User: The target is the MoaF-like domain-containing protein from Chryseobacterium.

Target sequence: MNKNLLTLFLIVMASLVSNACTEKPKTEKKQEITNKTNNMVNIRNLIGSTYEWKYKEYTYHITLLSDSMVHWKLIKGDYPGATEETDTYVYSPLDQTKIFISWIEKSGLGISAVLDFETMNLYTHGSQNGSLYVNPGKIKKIK

Starting minibinder: SRTYELPDGSPVDMSAFSLESQARTEELVEKQRAAPDGGGLTDAERRELATLMSARYYIIVAAVLARQQ

In silico complex, binder last:
């Protein structure tokens, strides 16, 4: 598979968001899920918590240490490079239940992820050296 | 003029991600690529690249989410 086809294939994986098994408009009624639990998604409410990011072949624990620093640690899967690291992240809220978070790792791997706390779905795009990787997954609060 | 094509062929207008932002992104990617070990950016440069990459992808993700309604 050449580099251009792999890149196009990874971009096609973005359509998996629209093919999620929940076909109803899950993006509309966010106000109903936040008021009673005080679990409205906000980056400040995530700081100090550890979430599992589980993909098909890899599982990570992700901790937001502050409003700018993220620690990630590989828990399951074989990876020849670093197995944990602390990096500077940036983020944007998408709506009341979703955030978009990004960082560039020391190896040059770029991570961009949508965290959907309504469905607990994870949509990650990785990029490195002109290649783009798409890893759908699930999130779960660990602590 | 600048568009990103979704897998179904639909265009996303990328003009909110300025030509200046695009040029800076390309500069940082090239600097990263030129390093012997594939890294080669300072912490500040990695944060800047993450900001640029995030801004670009935000436009695409927001368009995808809006179309699922």
């Amino acid at each position: 598979m050449n580099k251009n086809l792999l890149t196009l294939f990874l971009i096609v994986m973005a359509s998996l968001v629209s093919n999620a098994c929940t076909e109803k408009p899950k993006t509309e009624k966010k106000q109903e899920i936040t008021n009673k639990t005080n679990n409205m998604v906000n980056i400040r409410n995530l700081i100090g918590s550890t979430y599992e990011w589980k993909y098909k072949e890899y599982t990570y624990h992700i901790t937001l240490l502050s409003d700018s620093m993220v620690h990630w640690k590989l828990i399951k899967g074989d990876y020849p490079g670093a197995t944990e690291e602390t990096d500077t992240y940036v983020y944007s809220p998408l709506d009341q239940t979703k955030i978009f978070i990004s960082w560039i790792e020391k190896s040059g791997l770029g991570i961009s992820a949508v965290l959907d706390f309504e469905t607990m779905n994870l949509y990650t795009h990785g990029s490195q050296n002109g290649s783009l990787y798409v890893n759908p997954g699930k999130i779960k609060k660990i602590k | 003029s600048r568009t990103y094509e979704l897998p179904d062929g639909s265009p996303v207008d990328m003009s909110a991600f300025s030509l200046e932002s695009q040029a800076r992104t390309e500069e940082l990617v090239e600097k990263q690529r030129a390093a012997p070990d594939g890294g080669g950016l300072t912490d500040a440069e990695r944060r800047e690249l993450a900001t640029l990459m995030s801004a670009r992808y935000y436009i695409i993700v927001a368009a995808v989410l809006a179309r699922q309604q």

Reply: All structures and binding effects discussed here are computed, not measured.

User: Suppose someone makes the swap Val61Met in the binder. Is that an upgrade for binding?

Reply: No, a predicted downgrade. Val61, on the binder's second helix, rests against target Leu94 and Val114. With methionine there is no reliable placement of the binder, so the longer chain may fit less well. The starting design remains the template, the best so far and the basis for the next swap.

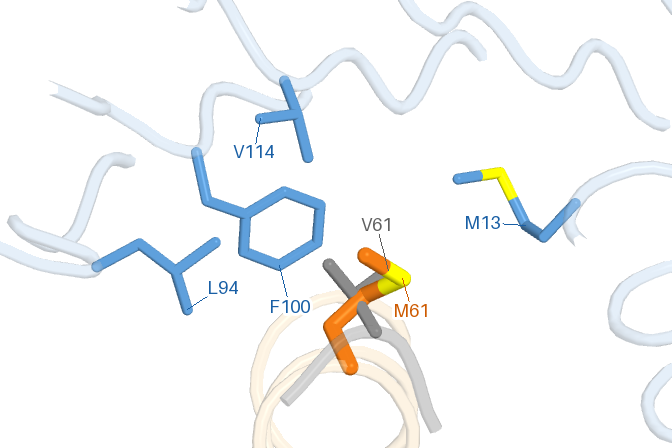
Val61Met near target Met13, Leu94, Phe100 and Val114, with the old side chain gray, the new one orange and target residues blue. Throughout, dashed lines are the polar contacts of just the one model drawn; the description keeps to bonds found in a majority of the models.

User: Does Arg47Ala + Ala62Arg gain or lose affinity compared with the template?

Reply: It gains a great deal of predicted affinity and becomes the template. On the second helix, Arg47 lies against target Thr88 and Val90, while alanine keeps only Thr88. Ala62 has no stable contact, but arginine reaches out to hydrogen-bond with the backbone of target Leu94, and the binder shifts. The new bond, the reduced bulk at 47 or both could be responsible.

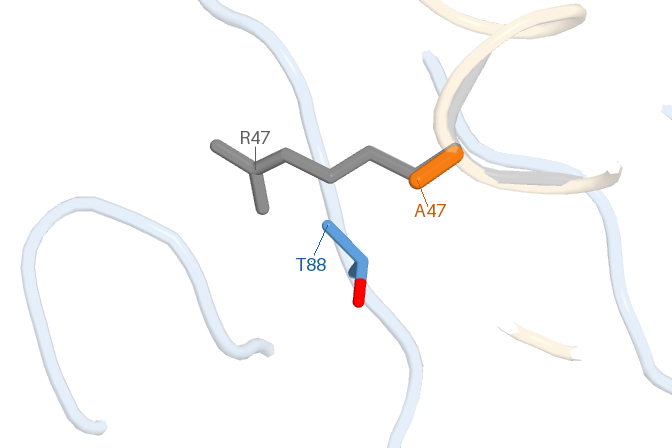
Arg47Ala beside target Thr88, with the old binder laid onto the new pose.

User: How's binding affected by Val61Met + Gln68His?

Reply: Negatively, in the prediction. Val61 touches target Leu94 in this template, and methionine adds target Phe100, but the binder moves and its Leu65 loses Leu94. Loop position 68 has no lasting contact with either side chain. The longer residue at 61 may gain its contact at a neighbor's expense.

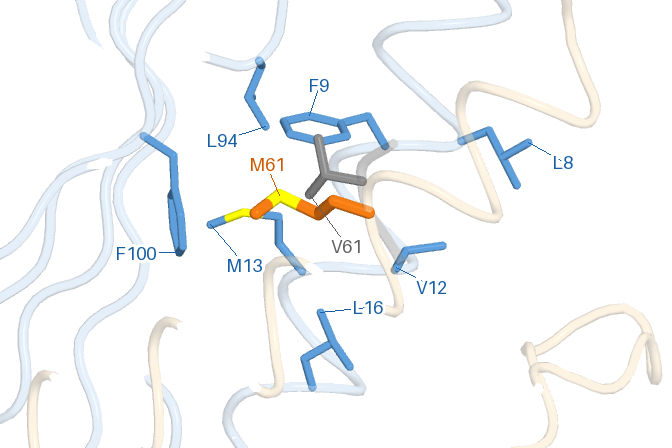
Val61Met among target Phe9, Met13, Leu94 and Phe100.

User: Tell me whether Ala50Val leaves binding better or worse than the template's.

Reply: Far worse, as modelled. Ala50, on the second helix, sits against target Trp103, and the valine design finds no dependable binding position. Valine adds just two methyl groups, which suggests very little spare room here.

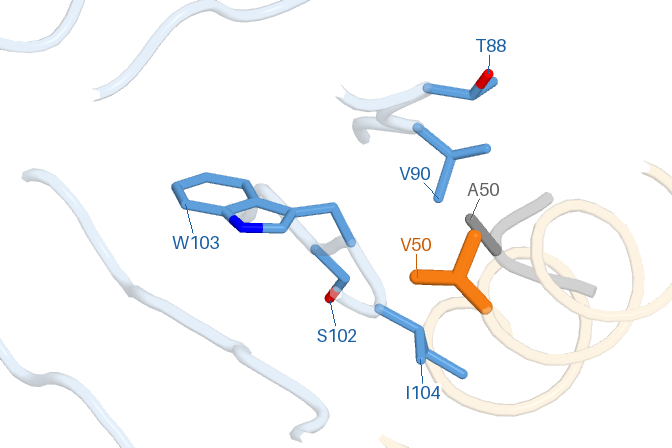
Ala50Val near target Ser102, Trp103 and Ile104.

User: Would swapping in Arg2Ser be an upgrade?

Reply: No, the prediction is more of a wash. Neither residue at this loop position holds on to the target. Binder Tyr4 picks up hydrogen bonds to the backbone of target Leu6 and Thr7, but they bring no clear benefit, and the template keeps Arg2.

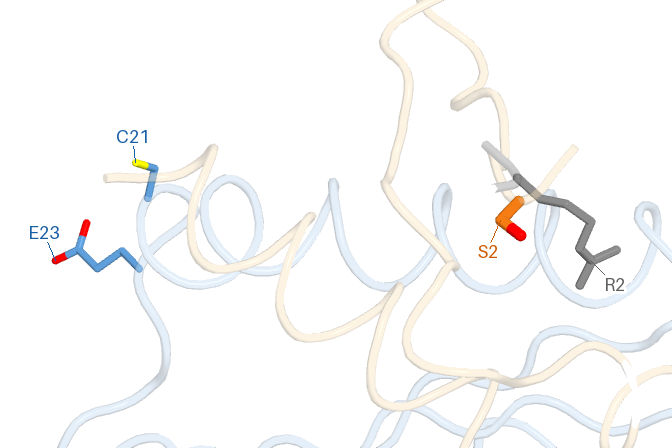
Arg2Ser with target Cys21 and Glu23.

User: Explain whether Arg46Phe + Ala63Tyr gains or loses affinity.

Reply: It loses predicted affinity heavily. Arg46, on the second helix, hydrogen-bonds to the backbone of target Ile104 and lies along Ile104 and Lys106, while binder Ala63 has no regular partner. The new design cannot be placed with confidence. Phenylalanine's side chain cannot donate that bond, a plausible cause, though the bulk of Tyr63 may also matter.

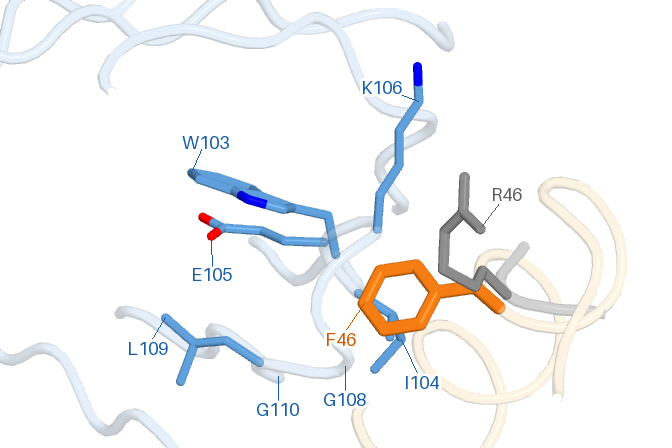
Arg46Phe laid onto the earlier design's pose, near target Ile104, Glu105 and Lys106.

User: How does Arg46Met + Leu65Met affect binding?

Reply: Very negatively, by the computation. The swaps replace both Arg46, with its bond to target Ile104, and Leu65, which meets target Leu94 from the far end of the same helix. No convincing complex emerges. Methionine is long and flexible, but it lacks arginine's hydrogen-bond donors and leucine's branched shape, and either loss could count.

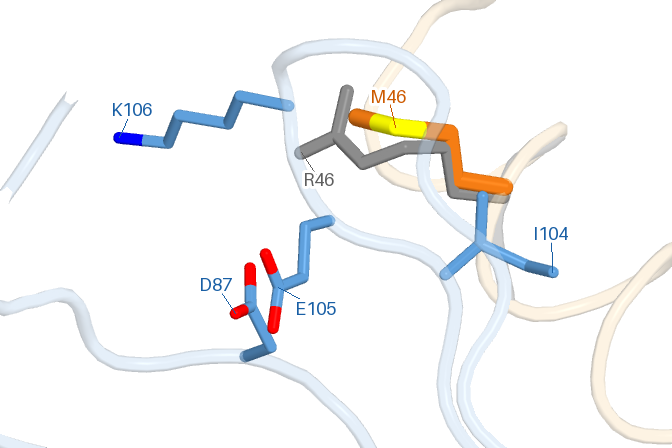
Arg46Met laid onto the earlier design's pose, near target Asp87, Ile104 and Lys106.

User: Is binding better or worse with Glu5Tyr + Arg46Gln?

Reply: It is predicted to be much worse. Glu5, on the binder's first strand, makes no consistent contact, whereas Arg46 engages target Ile104 and Lys106. The variant's placement is uncertain. Glutamine can donate hydrogen bonds but is shorter and uncharged, so polarity alone may not suffice at 46, although Tyr5 could share the blame.

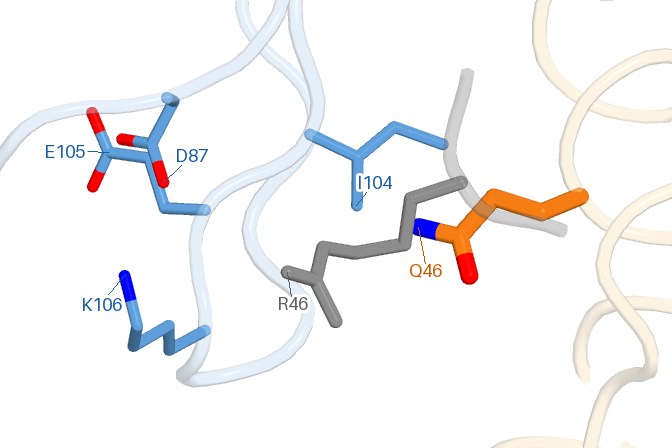
Arg46Gln with target Asp87, Ile104, Glu105 and Lys106.

User: Suppose someone swaps in Arg46Gly + Tyr57Ala. Is that an upgrade?

Reply: No, a steep predicted downgrade. The second helix gives up the arginine that bonds to target Ile104 and the ring that leans on target Phe100, and no trustworthy pose remains. Glycine also tends to loosen helices, so several causes are possible.

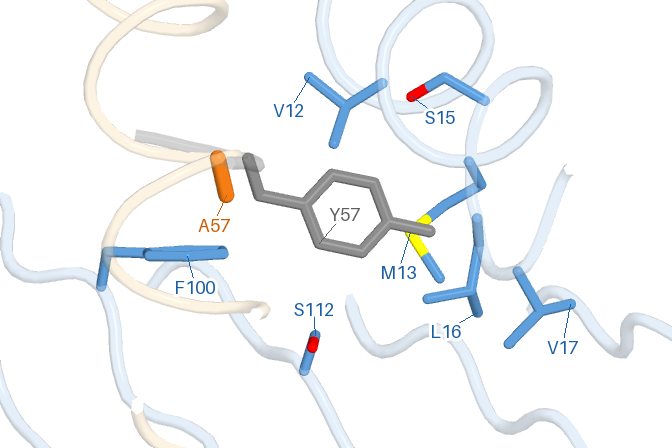
Tyr57Ala laid onto the earlier design's pose, near target Leu16, Phe100 and Ser112.

User: Does Tyr4Phe + Arg46Tyr gain or lose affinity?

Reply: It is expected to lose a lot. Tyr4, on the first strand, has no firm contact in the template and sheds only a hydroxyl. At 46, a rigid ring replaces the flexible, charged chain beside target Ile104 and Lys106, and the binder has no clear docking position. Arg46 is the common thread in these large losses, though it is not changed alone.

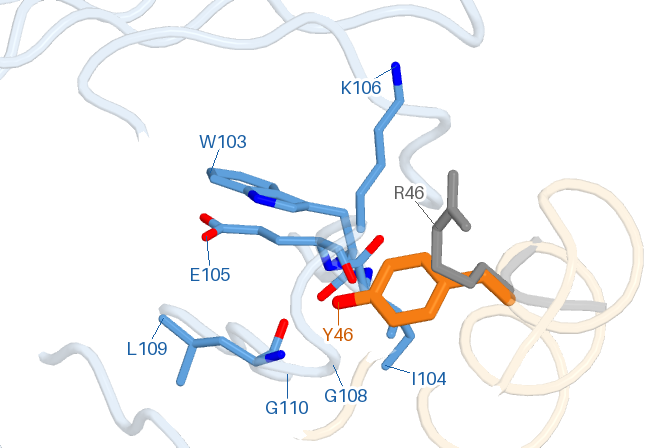
Arg46Tyr laid onto the earlier design's pose, near target Ile104, Lys106 and Gly108.

User: How's binding affected by Tyr57Asp + Tyr58Leu?

Reply: Positively, in the model, and this design becomes the template. On the second helix, Asp57 keeps tyrosine's contact with target Phe100 and adds Phe9. Binder Tyr58 touches target Ser92 and Leu94 and bonds to the Pro93 backbone, whereas leucine sits against Ser92 and Phe100. The binder shifts, and its Arg62 moves its hydrogen bond from the backbone of target Leu94 to that of Pro93. Smaller side chains may let the helix settle better, but neither swap can be credited separately.

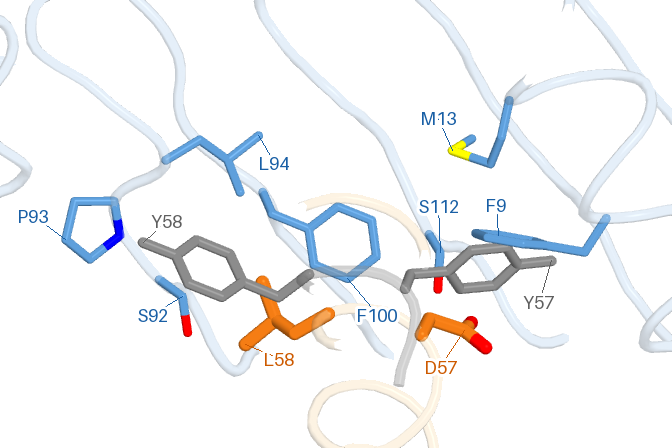
Tyr57Asp + Tyr58Leu among target Phe9, Ser92, Pro93, Leu94 and Phe100.

User: Tell me whether Leu6Ile + Asp57Val binds better or worse than that template.

Reply: Worse, as predicted. Position 6, on the first strand, trades target Leu10 for Ile11. Val57 keeps target Phe100 but exchanges Phe9 for Val12 and Leu16. The pose changes, and binder Val61 loses target Phe9 and Phe100, which may outweigh the new hydrophobic contacts.

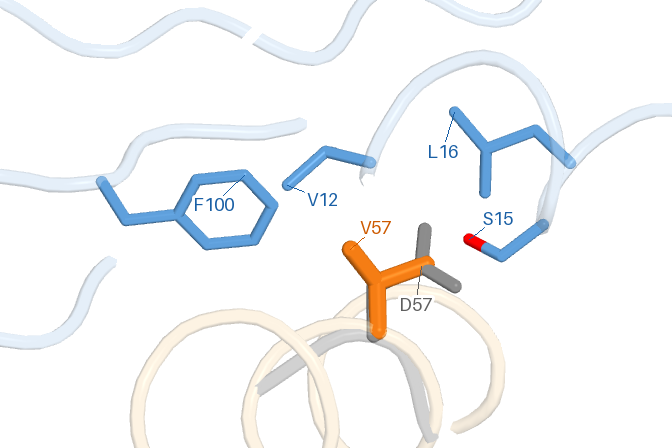
Asp57Val near target Val12, Leu16 and Phe100, with the old binder laid onto the new pose.

User: Would Ala50Trp + Asp57Val be an upgrade?

Reply: No, a large computed downgrade. In the template, Ala50 meets target Trp103 and Asp57 meets target Phe9 and Phe100, but this design has no credible bound arrangement. Tryptophan probably overfills a site where even valine fares badly, and Val57 may contribute.

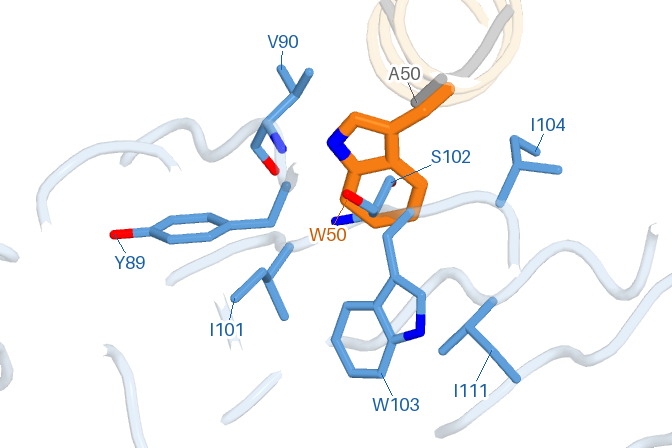
Ala50Trp laid onto the earlier design's pose, near target Val90, Ser102 and Trp103.

User: Explain whether Leu65Glu gains or loses affinity.

Reply: Its predicted affinity falls sharply. Leu65 makes a hydrophobic contact with target Leu94, and with glutamate the binder's position becomes unreliable. Burying a charge against a nonpolar side chain is costly, so this single swap suggests that the end of the helix needs a hydrophobic anchor.

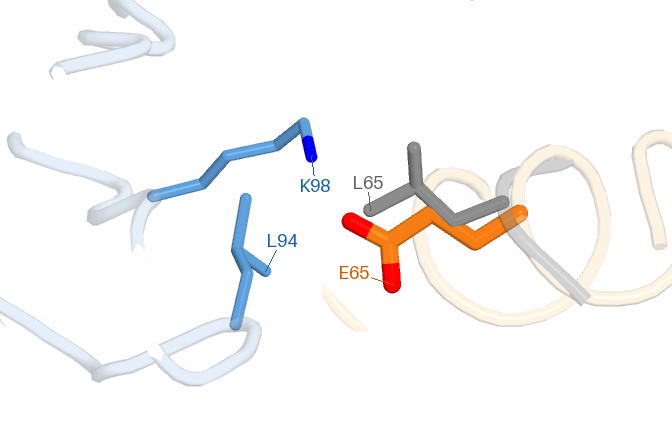
Leu65Glu laid onto the earlier design's pose, beside target Leu94 and Lys98.

User: What does Ala50Asn + Thr51Met do to binding?

Reply: It has a strongly negative predicted effect. Where Ala50 simply touches target Trp103, asparagine contacts Ser102, Trp103 and Ile104, bonding to the Ser102 side chain and the backbone of Ser102 and Trp103. Binder position 51 only grazes target Val90 either way. The binder moves, its Gln32 losing target Gly108 and its Val61 losing target Phe9. The new bonds may not repay the cost of making room at 50.

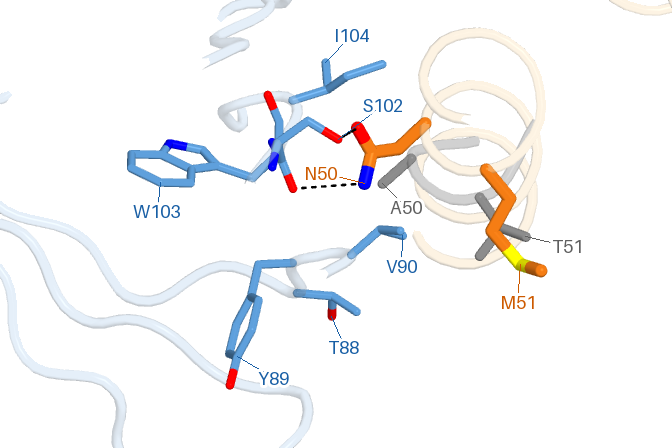
Ala50Asn + Thr51Met near target Val90, Ser102, Trp103 and Ile104.

User: Does Glu26Arg + Leu49Pro leave binding better or worse?

Reply: Far worse, in the prediction. Glu26, on the first helix, brushes target Met1, while arginine finds no steady partner. Pro49 touches target Ile104 as leucine does, but the binder shifts. Its Arg46 stops packing against Ile104, its Gln32 leaves target Gly108 to bond with the Lys106 backbone, and its Asp43 backbone bonds to target Thr88. Proline may distort the second helix, though the charge reversal at 26 cannot be ruled out.

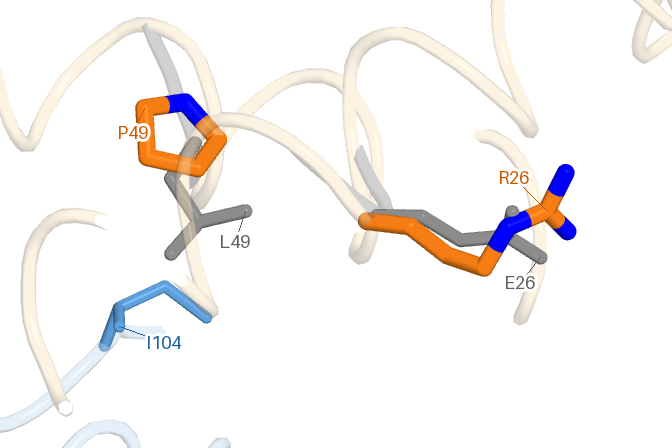
Glu26Arg + Leu49Pro with target Ile104, the old binder laid onto the new pose.

User: Suppose the swaps are Arg46Val + Leu49Val. Is that an upgrade?

Reply: No, a major downgrade is expected. Val46 touches target Thr88 in place of Ile104 and Lys106, and the backbone bond is gone, while Val49 retains Ile104. In the altered pose, binder Tyr4 reaches target Leu132, and binder Val29 reaches target Ile104 and Gly108. However, binder Gln32, Ala47 and Ala50 lose target Gly108, Thr88 and Trp103, respectively. Valine is short and poorly suited to helices, which could matter at both positions.

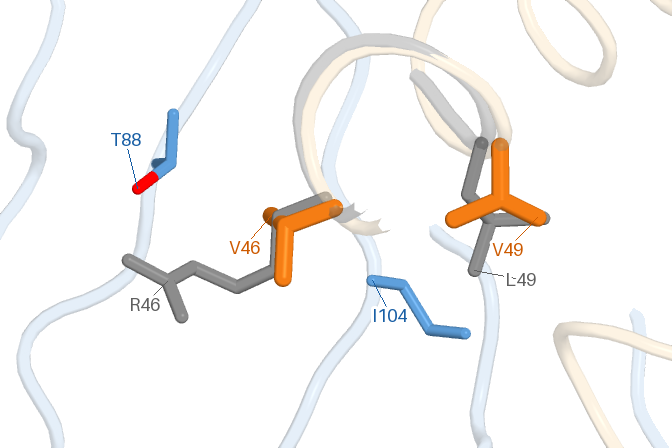
Arg46Val + Leu49Val near target Thr88 and Ile104, with the old binder laid onto the new pose.

User: Does Ser54His gain or lose affinity against the template?

Reply: It gains predicted affinity and is carried forward. Ser54, midway along the second helix, touches only target Val90. Histidine keeps that contact, extends to target Tyr91, Ser92, Phe100, Ile101 and Ser102, and hydrogen-bonds to both serines, although binder Val61 loses target Phe9. The ring seems to fill unused space over the target's strands while its nitrogens pair with their hydroxyls.

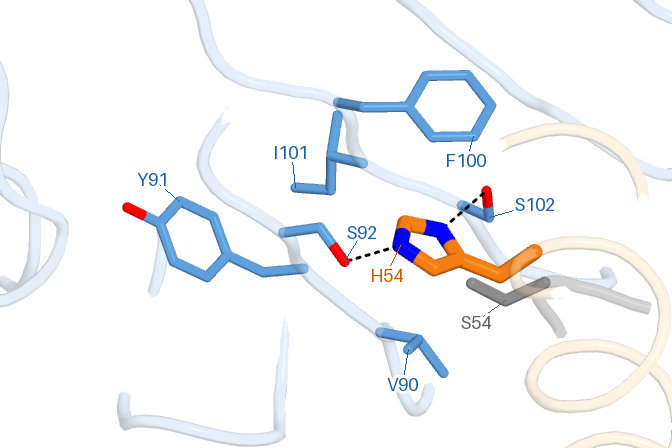
Ser54His among target Val90, Tyr91, Ser92, Phe100, Ile101 and Ser102.

User: Which design is best overall?

Reply: The one carrying Arg47Ala + Ser54His + Tyr57Asp + Tyr58Leu + Ala62Arg. It is predicted to bind far better than the start, with a confidently modelled interface.

Its sequence: SRTYELPDGSPVDMSAFSLESQARTEELVEKQRAAPDGGGLTDAERAELATLMHARDLIIVRAVLARQQ

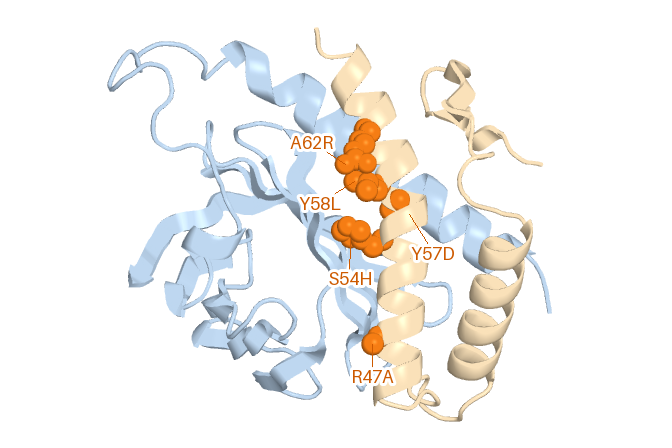
The final complex, with the target pale blue, the binder pale orange and side chains that differ from the start as orange spheres.

User: What does this target want from a binder?

Reply: The predictions favor a helix lying across the target's strands, with polar anchors set among hydrophobic contacts. At one end they favor arginine at 46, which in the final design bonds to the backbone of target Ile104 and forms a salt bridge with target Asp87. In the middle they favor a tiny alanine at 50 against target Trp103, and histidine at 54 bridging target Ser92 and Ser102. At the other end they favor nonpolar Val61 and Leu65 against target Leu94.

Binder Ala47 with Arg62, and Asp57 with Leu58, are supported only as pairs. Together they put smaller side chains against target Thr88 and Phe100 and a long hydrogen-bond donor at the backbone of target Pro93.

Single swaps argue against more bulk at binder position 50, methionine at 61 and a negative charge at 65. Paired swaps argue, less directly, against replacing Arg46, putting proline or valine at 49, or putting valine at 57. Added contacts are no guarantee of better predicted binding, especially when the binder gives up existing ones to make them.